Researcher: How does a binder grip a helix where leucines and tyrosines lie beside acidic residues? The cell division protein ZapA, from an unclassified Quinella, poses that problem.

Target: MAAKDDKPTGELKRVEVEIFGEVYRLRTEDPDGLAKLVHMVDSTMKQISQSTRTFAGSRIAVLAALKIAEDYMQLKRDYDELLHLLDENK

Starting minibinder: SEEEEREDAAQVEAIDRRLVPLESGAITDPQEQMRAASSLIRAVRELIRAQARRRGSVSESVRDLADRILRAARTVMDSVEELASKIAQ

The two are predicted to dock like this:
Amino acid sequence: MAAKDDKPTGELKRVEVEIFGEVYRLRTEDPDGLAKLVHMVDSTMKQISQSTRTFAGSRIAVLAALKIAEDYMQLKRDYDELLHLLDENK
Amino acid sequence: SEEEEREDAAQVEAIDRRLVPLESGAITDPQEQMRAASSLIRAVRELIRAQARRRGSVSESVRDLADRILRAARTVMDSVEELASKIAQ
């Protein structure tokens, strides 16, 4: 069935998001995708805040970015290693 | 040995139980998704290595489990990569 309700849009949409208590007005072509990203950043900042008890929001944001990058790179390494291991044991 | 086969089956079941919520979308936090995928990969890698050492081969059930884990992990990485690319624009 052709997408009659899912009309594709290339236009920027205005959204308001809240990250770690701060409100941002952003433009995005994909509000659903942006919402997932907001959730990831917000939840990571909250976890760091709970463990470090630091007050500086900008420092928490940098630590969140580093933690997210670290988790992604670890997953990518693990994925490549498993793929390689399976290939070696055909 | 019969004990080793029983242990392998138990490990497959344990890993399968952990994989189901990731495959089903029950884990909604992207950080949790990445950590779960990474943990599952490490667990099945150890099982593969153990079977390869003992049998010289990997059982179909373990290979199928690893393939499911790879697909779930690829989906998680694709989601994160897509979100990151939207920020760069």
């Amino acid at each position: 069935m052709a997408a009659k309700d899912d009309k594709p849009t290339g236009e920027l949409k205005r959204v308001e998001v809240e990250i770690f208590g701060e409100v941002y007005r952003l433009r995005t072509e994909d509000p659903d995708g942006l919402a997932k990203l907001v959730h990831m950043v917000d939840s990571t900042m909250k976890q760091i805040s709970q463990s470090t008890r630091t007050f500086a929001g900008s420092r928490i944001a940098v630590l969140a970015a580093l933690k997210i990058a670290e988790d992604y790179m670890q997953l990518k390494r693990d994925y490549d290693e498993l793929l390689h291991l399976l290939d070696e044991n055909k | 040995s019969e004990e080793e086969e029983r242990e392998d089956a138990a490990q497959v079941e344990a890993i399968d139980r952990r994989l189901v919520p990731l495959e089903s979308g029950a884990i909604t936090d992207p950080q949790e998704q990445m950590r779960a995928a990474s943990s599952l990969i490490r667990a099945v890698r150890e099982l593969i290595r153990a079977q390869a050492r003992r049998r010289g081969s990997v059982s179909e059930s373990v290979r199928d489990l690893a393939d499911r884990i790879l697909r779930a992990a690829r989906t998680v990485m694709d989601s994160v990569e897509e979100l990151a690319s939207k920020i760069a624009q």

Modeller: It has to cover greasy surface while leaving charges solvated or paired. All structures and outcomes here are computed, not measured. Each mutant is built on and compared with the incumbent, the best binder so far. Residues are the binder's unless assigned to the target.

Researcher: Where does the mutant with glycine in place of Asp29 and alanine in place of Val58 land?

Modeller: On par in the prediction, so the starting design stays. Asp29 only grazes the target, and losing Val58's contact with target Asn89 appears to cost little.

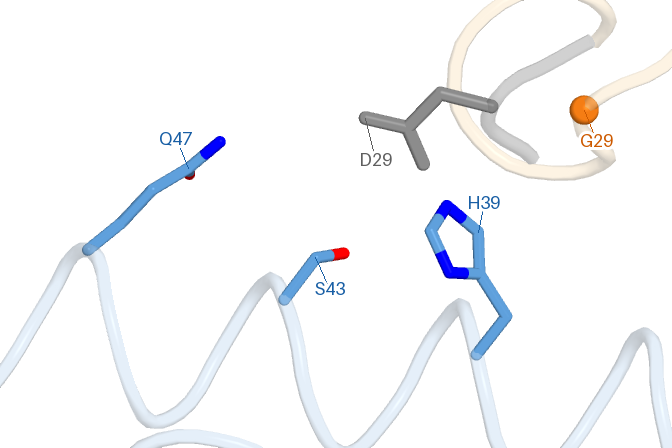
Glycine in place of Asp29, with the old side chain gray, the new residue orange, and target His39, Ser43 and Gln47 blue. Throughout, dashed lines are the polar contacts of just the one model drawn; the text goes by what most predictions agree on, which may be fewer bonds.

Researcher: Do asparagine in place of Asp29, glycine in place of Ala66, arginine in place of Met77 and alanine in place of Ile87 tighten or loosen the complex?

Modeller: They tighten the modelled complex greatly, making this the incumbent. Asn29 rests against target His39 and hydrogen-bonds to target Ser43, while Arg74 gains a hydrogen bond to target Tyr79. The other substituted positions lose packing. The new polar contacts may outweigh that, but no substitution is isolated.

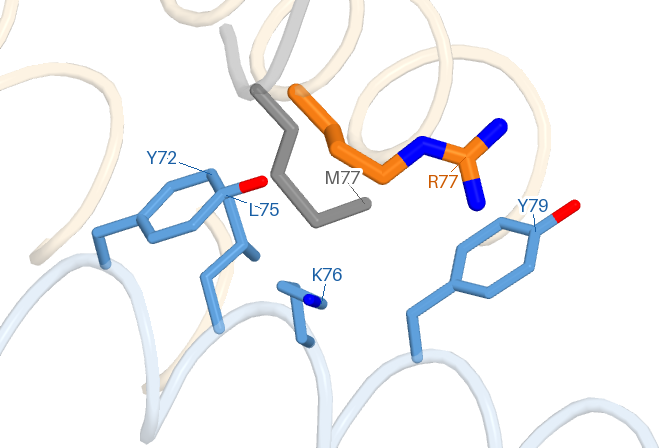
Arginine in place of Met77, near target Tyr72, Leu75, Lys76 and Tyr79.

Researcher: Tyrosine in place of Gln31, histidine in place of Arg42, tyrosine in place of Arg45 and phenylalanine in place of Asp67 would impair recognition. True?

Modeller: True, predicted recognition suffers badly. The arginines' salt bridges to target Asp78 and Glu81 vanish, and aromatic packing apparently cannot compensate.

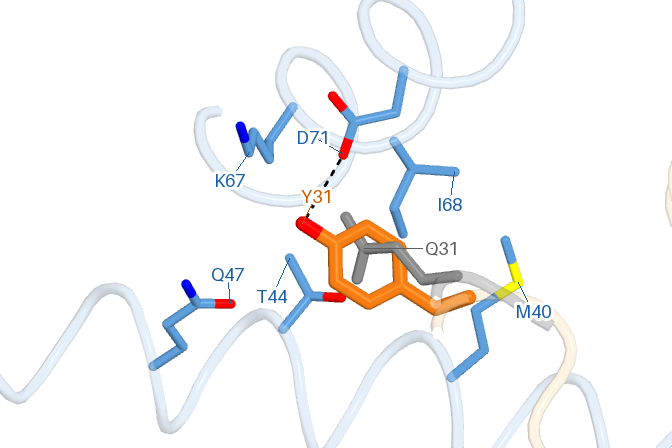
Tyrosine in place of Gln31, near target Met40, Thr44 and Asp71.

Researcher: How does affinity compare with methionine in place of Gln31, valine in place of Met34, leucine in place of Arg63 and methionine in place of Arg77?

Modeller: It is predicted to fall short. Met77 recovers its broad packing, but Val34 cannot reach target Tyr72, and the hydrogen bonds from Gln31 and Arg63 disappear. Any of these losses could contribute.

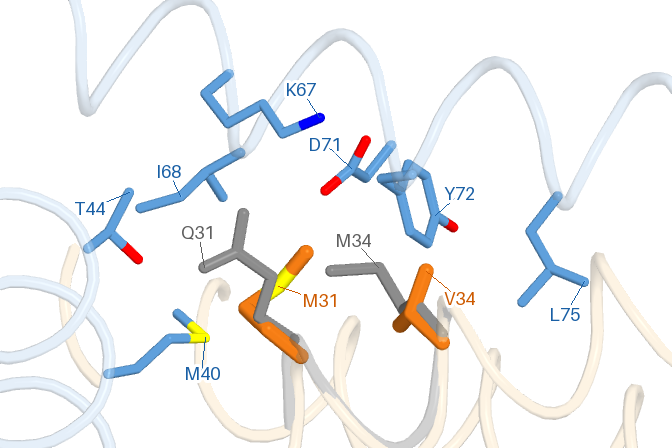
Methionine in place of Gln31 and valine in place of Met34, near target Met40, Asp71 and Tyr72.

Researcher: Could asparagine in place of Ser38, tyrosine in place of Leu70, methionine in place of Ala73 and methionine in place of Arg74 give a tighter hold?

Modeller: No, a far looser hold is expected. No reliable arrangement emerges, so the new contacts are unknown. Larger side chains at 70 and 73 might crowd target Tyr79.

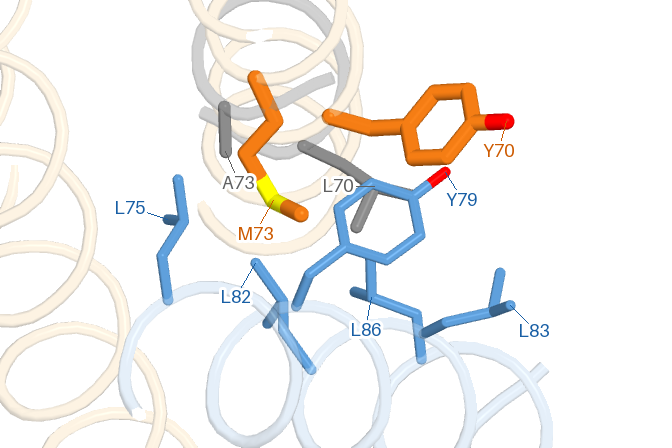
Tyrosine in place of Leu70 and methionine in place of Ala73, overlaid on the incumbent's pose near target Tyr79 and Leu82.

Researcher: Should I prioritize valine in place of Ile41, asparagine in place of Arg77, proline in place of Ala87 and methionine in place of Gln89?

Modeller: No particular reason; predicted binding is similar. Valine preserves isoleucine's contacts with target Asp78 and Leu82. Position 77 loses target Tyr79, perhaps offset by Met89's backbone hydrogen bond to target Arg27.

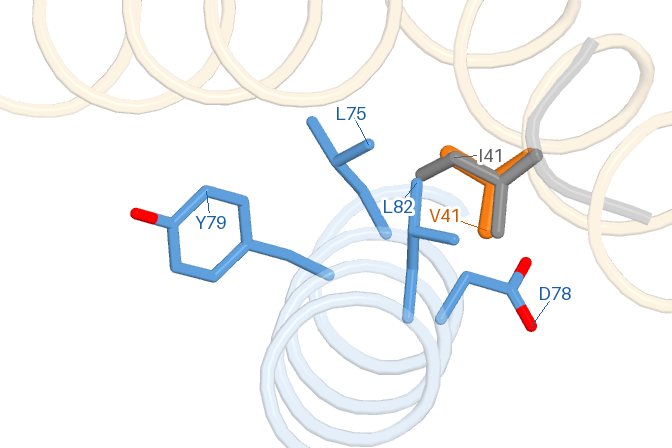
Valine in place of Ile41, near target Asp78 and Leu82.

Researcher: Where do isoleucine in place of Val58 and alanine in place of Thr75 leave the binder?

Modeller: Level with the incumbent in the prediction. Isoleucine meets target Asn89 as valine does, and position 75 makes no lasting contact either way.

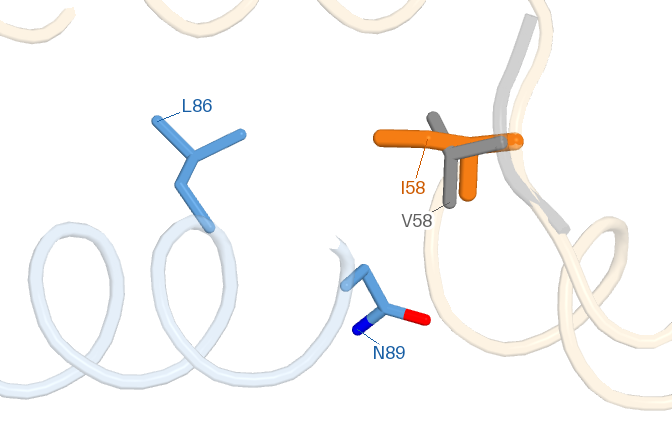
Isoleucine in place of Val58, near target Leu86 and Asn89.

Researcher: Is the complex tighter or looser with phenylalanine in place of Val58, valine in place of Leu70, isoleucine in place of Glu81 and asparagine in place of Ala87?

Modeller: Looser, as modelled. The shorter Val70 loses target Leu83, and Ile81 cannot hydrogen-bond to target Tyr72. Asn87's new hydrogen bond to target Thr28 seems insufficient compensation.

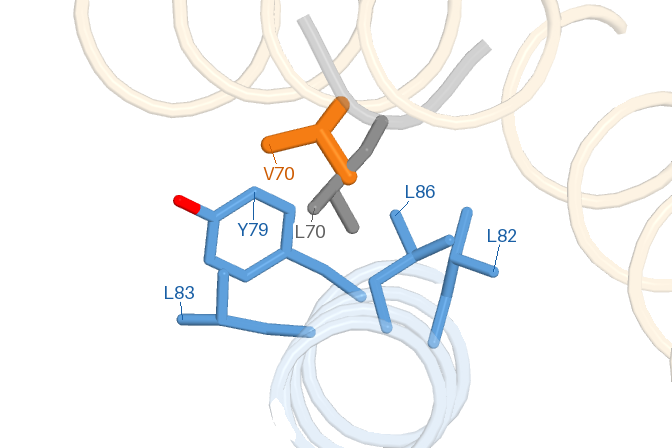
Valine in place of Leu70, near target Tyr79, Leu82 and Leu83.

Researcher: Aspartate in place of Glu4 and glycine in place of Gln31 would impair recognition. True?

Modeller: Not true; predicted recognition improves, and this becomes the incumbent. Position 4 has no stable target contact. Glycine surrenders hydrogen bonds to target Thr44 and Asp71, while Arg35 now lies against that aspartate. Removing glutamine may let the surfaces settle together, though the contacts don't fully explain the gain.

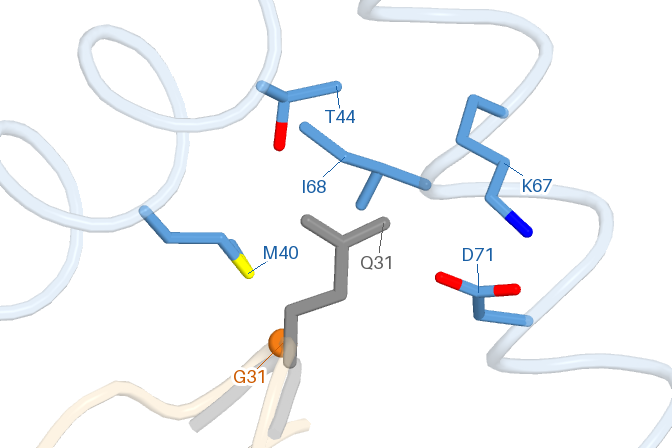
Glycine in place of Gln31, near target Met40, Thr44 and Asp71.

Researcher: How does affinity fare with leucine in place of Arg45 and methionine in place of Arg63?

Modeller: Computed affinity closely matches the incumbent's. Leucine keeps arginine's packing against target Glu81, Leu82 and Leu85, while Arg49 takes over the salt bridge. Met63 trades a hydrogen bond to the target backbone for wider packing.

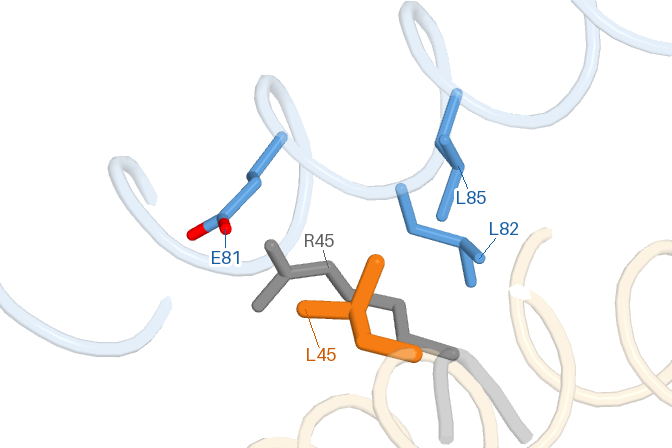
Leucine in place of Arg45, near target Glu81, Leu82 and Leu85.

Researcher: Could glutamine in place of Ala37, asparagine in place of Ser38, phenylalanine in place of Arg63 and arginine in place of Gln89 strengthen the hold?

Modeller: No, the predicted hold is much looser. Asn38 still hydrogen-bonds to target Asp78, but positions 63 and 89 lose their bonds to the target backbone. Val44, Arg45 and Ile69 also leave target Leu82, plausibly weakening the hydrophobic core.

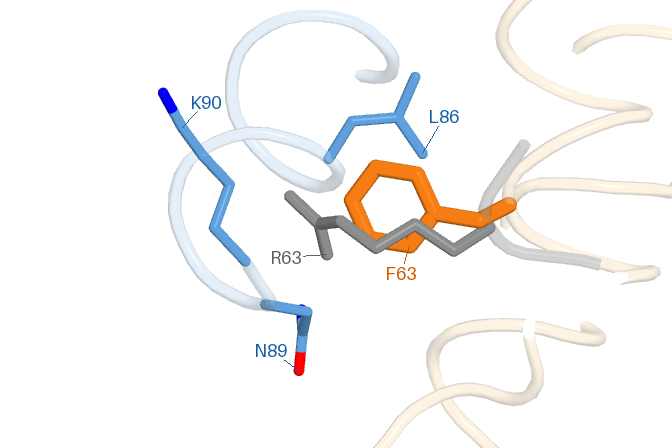
Phenylalanine in place of Arg63, near target Leu86, Asn89 and Lys90.

Researcher: Do tyrosine in place of Pro30 and arginine in place of Ser38 deserve priority?

Modeller: No; predicted binding falls sharply. Tyr30 adds contact with target Leu37, and Arg38 replaces serine's hydrogen bond to target Asp78 with a salt bridge. Those contacts don't explain the fall; excess bulk might.

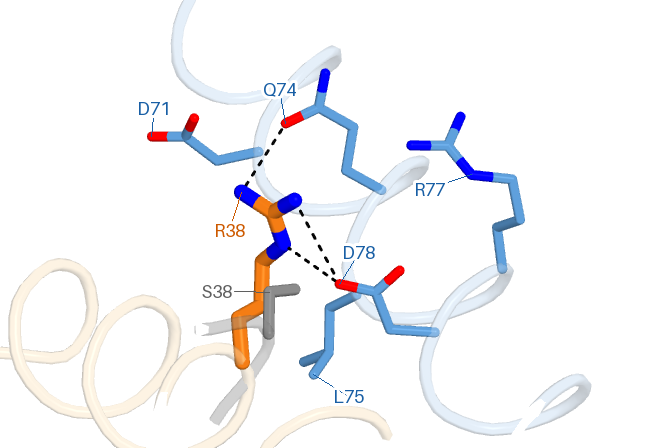
Arginine in place of Ser38, near target Gln74, Leu75 and Asp78.

Researcher: Where does the binder land with alanine in place of Val20, serine in place of Asn29, serine in place of Arg35 and isoleucine in place of Val58?

Modeller: Below the incumbent, by prediction. Ser29 loses the hydrogen bond to target Ser43, and Ser35 the salt bridge to target Asp71. These short side chains are the likelier causes, since contacts at 20 and 58 are unchanged.

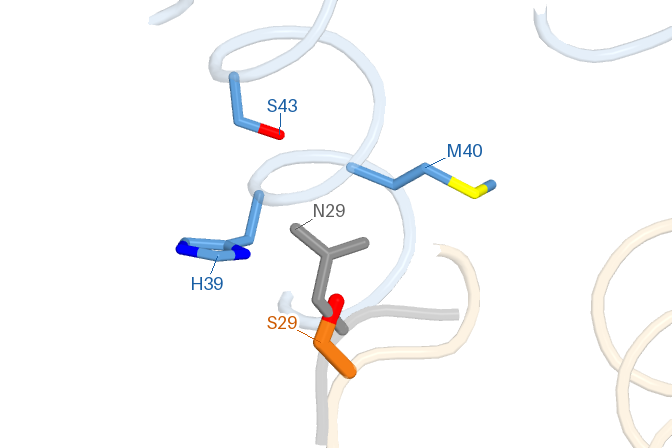
Serine in place of Asn29, near target His39, Met40 and Ser43.

Researcher: Do tyrosine in place of Met34 and alanine in place of Leu70 tighten or loosen the complex?

Modeller: They loosen the modelled complex greatly. Tyrosine keeps methionine's partners, but alanine scarcely reaches target Tyr79, Leu82, Leu83 and Leu86, probably leaving a hollow over that greasy patch.

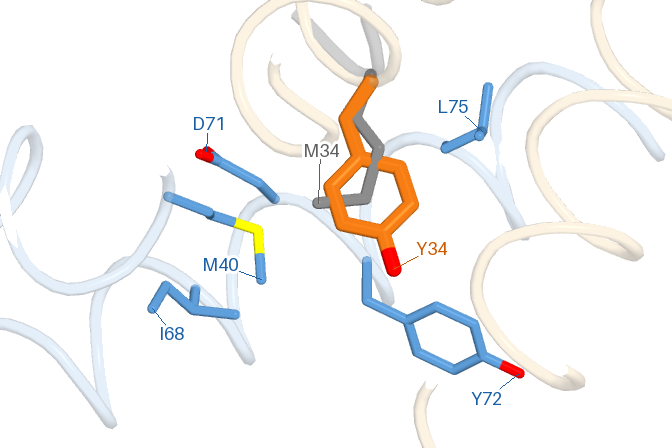
Tyrosine in place of Met34, near target Asp71, Tyr72 and Leu75.

Researcher: Tryptophan in place of Met34 and tryptophan in place of Ile41 would impair recognition. True?

Modeller: True, and severely, in the prediction. The original residues lie against the target helix, where bulky indole rings may not fit. The mutant's placement is too uncertain to assign contacts.

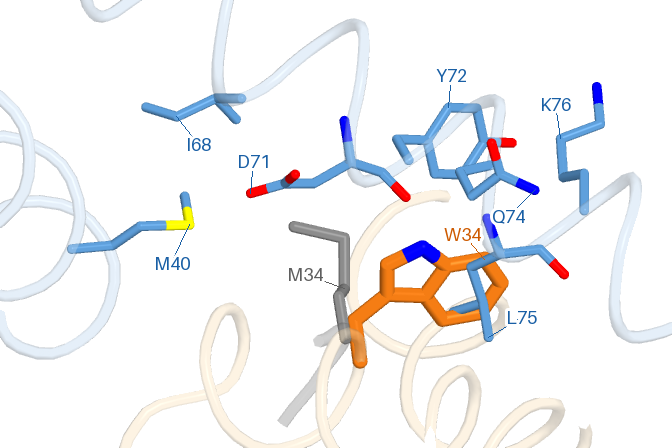
Tryptophan in place of Met34, overlaid on the incumbent's pose near target Asp71, Tyr72 and Leu75.

Researcher: How does affinity compare with methionine in place of Arg45, valine in place of Ala52, glutamate in place of Asp67 and isoleucine in place of Arg77?

Modeller: It is expected to stay about level. Met45 keeps the packing but loses the salt bridge. Added contacts, Val52 with target Asn89 and Ile77 with target Leu75 and Lys76, bring no evident net gain.

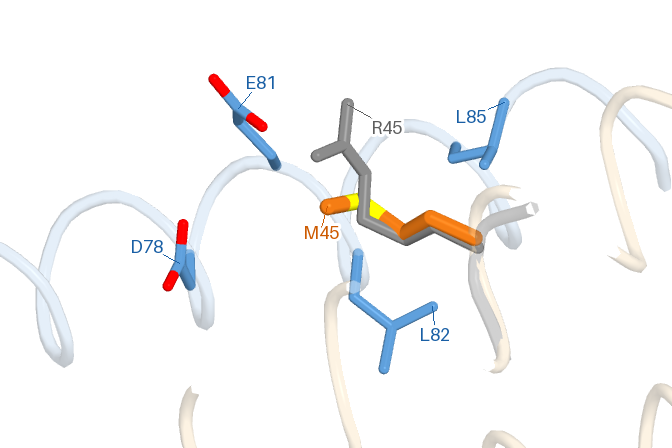
Methionine in place of Arg45, near target Glu81, Leu82 and Leu85.

Researcher: Could methionine in place of Arg45, isoleucine in place of Val58, alanine in place of Thr75 and phenylalanine in place of Ala84 tighten the hold?

Modeller: No, the computed hold stays similar. Phe84 newly reaches target Leu37, Met40 and Tyr72. Met45 again preserves packing, suggesting that an aliphatic chain matters more there than charge.

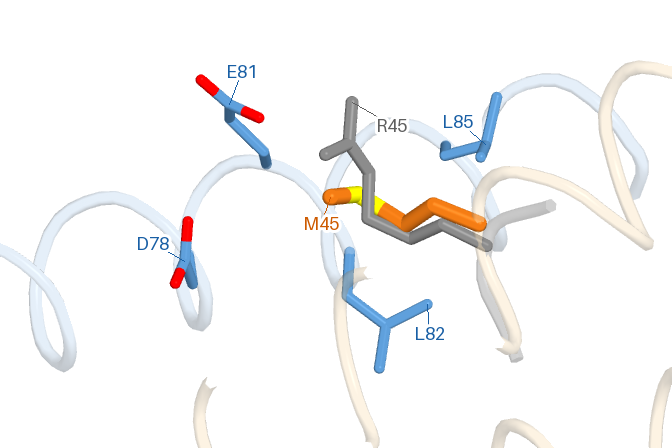
Methionine in place of Arg45, beside target Asp78, Glu81, Leu82 and Leu85.

Researcher: Should I prioritize glutamine in place of Arg74 and valine in place of Leu83?

Modeller: No; predicted binding falls. Gln74 stays against target Tyr79 and adds a hydrogen bond, and Val83 still meets target Gly33 and Leu37. Val76 loses target Leu75, but other contacts form, leaving the cause unclear.

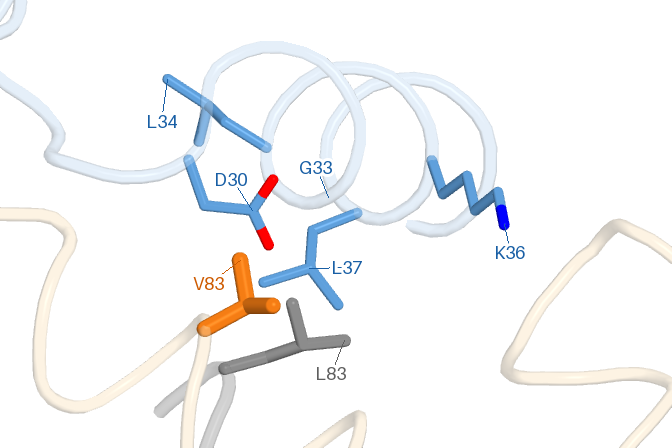
Valine in place of Leu83, near target Gly33 and Leu37.

Researcher: Which design is best overall?

Modeller: The one carrying Asp4, Asn29, Gly31, Gly66, Arg77 and Ala87, predicted to bind far better than the start: SEEDEREDAAQVEAIDRRLVPLESGAITNPGEQMRAASSLIRAVRELIRAQARRRGSVSESVRDLGDRILRAARTVRDSVEELASKAAQ

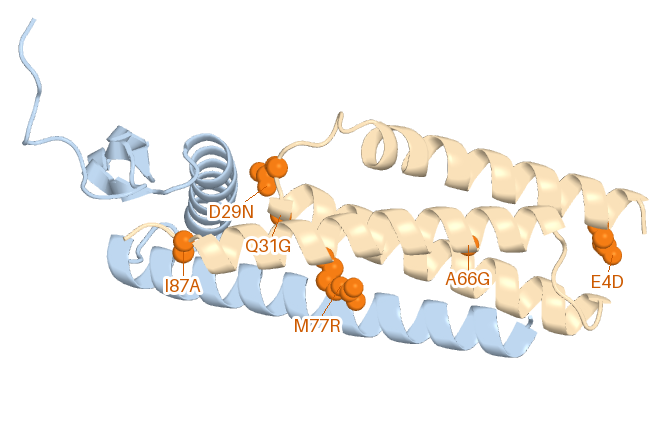
The final complex, target pale blue and binder pale orange, with side chains that differ from the start as orange spheres.

Researcher: What does this target want from a binder?

Modeller: The predictions favor medium-sized hydrophobic side chains, notably Met34, Ile41, Val44 and Leu70, along the target's stripe from Tyr72 to Leu86. Beside it they favor Arg35 at target Asp71, small Ser38 and Arg42 at target Asp78, Asn29 at target Ser43, and minimal bulk at 31. Position 45 tolerates arginine, leucine or methionine, and 58 tolerates small aliphatic residues.

Because substitutions come in groups, these preferences are inferences. The predictions argue against large rings at 34 and 41, enlarging 38, shrinking 70, or stripping the arginines facing target Asp71 and Asp78.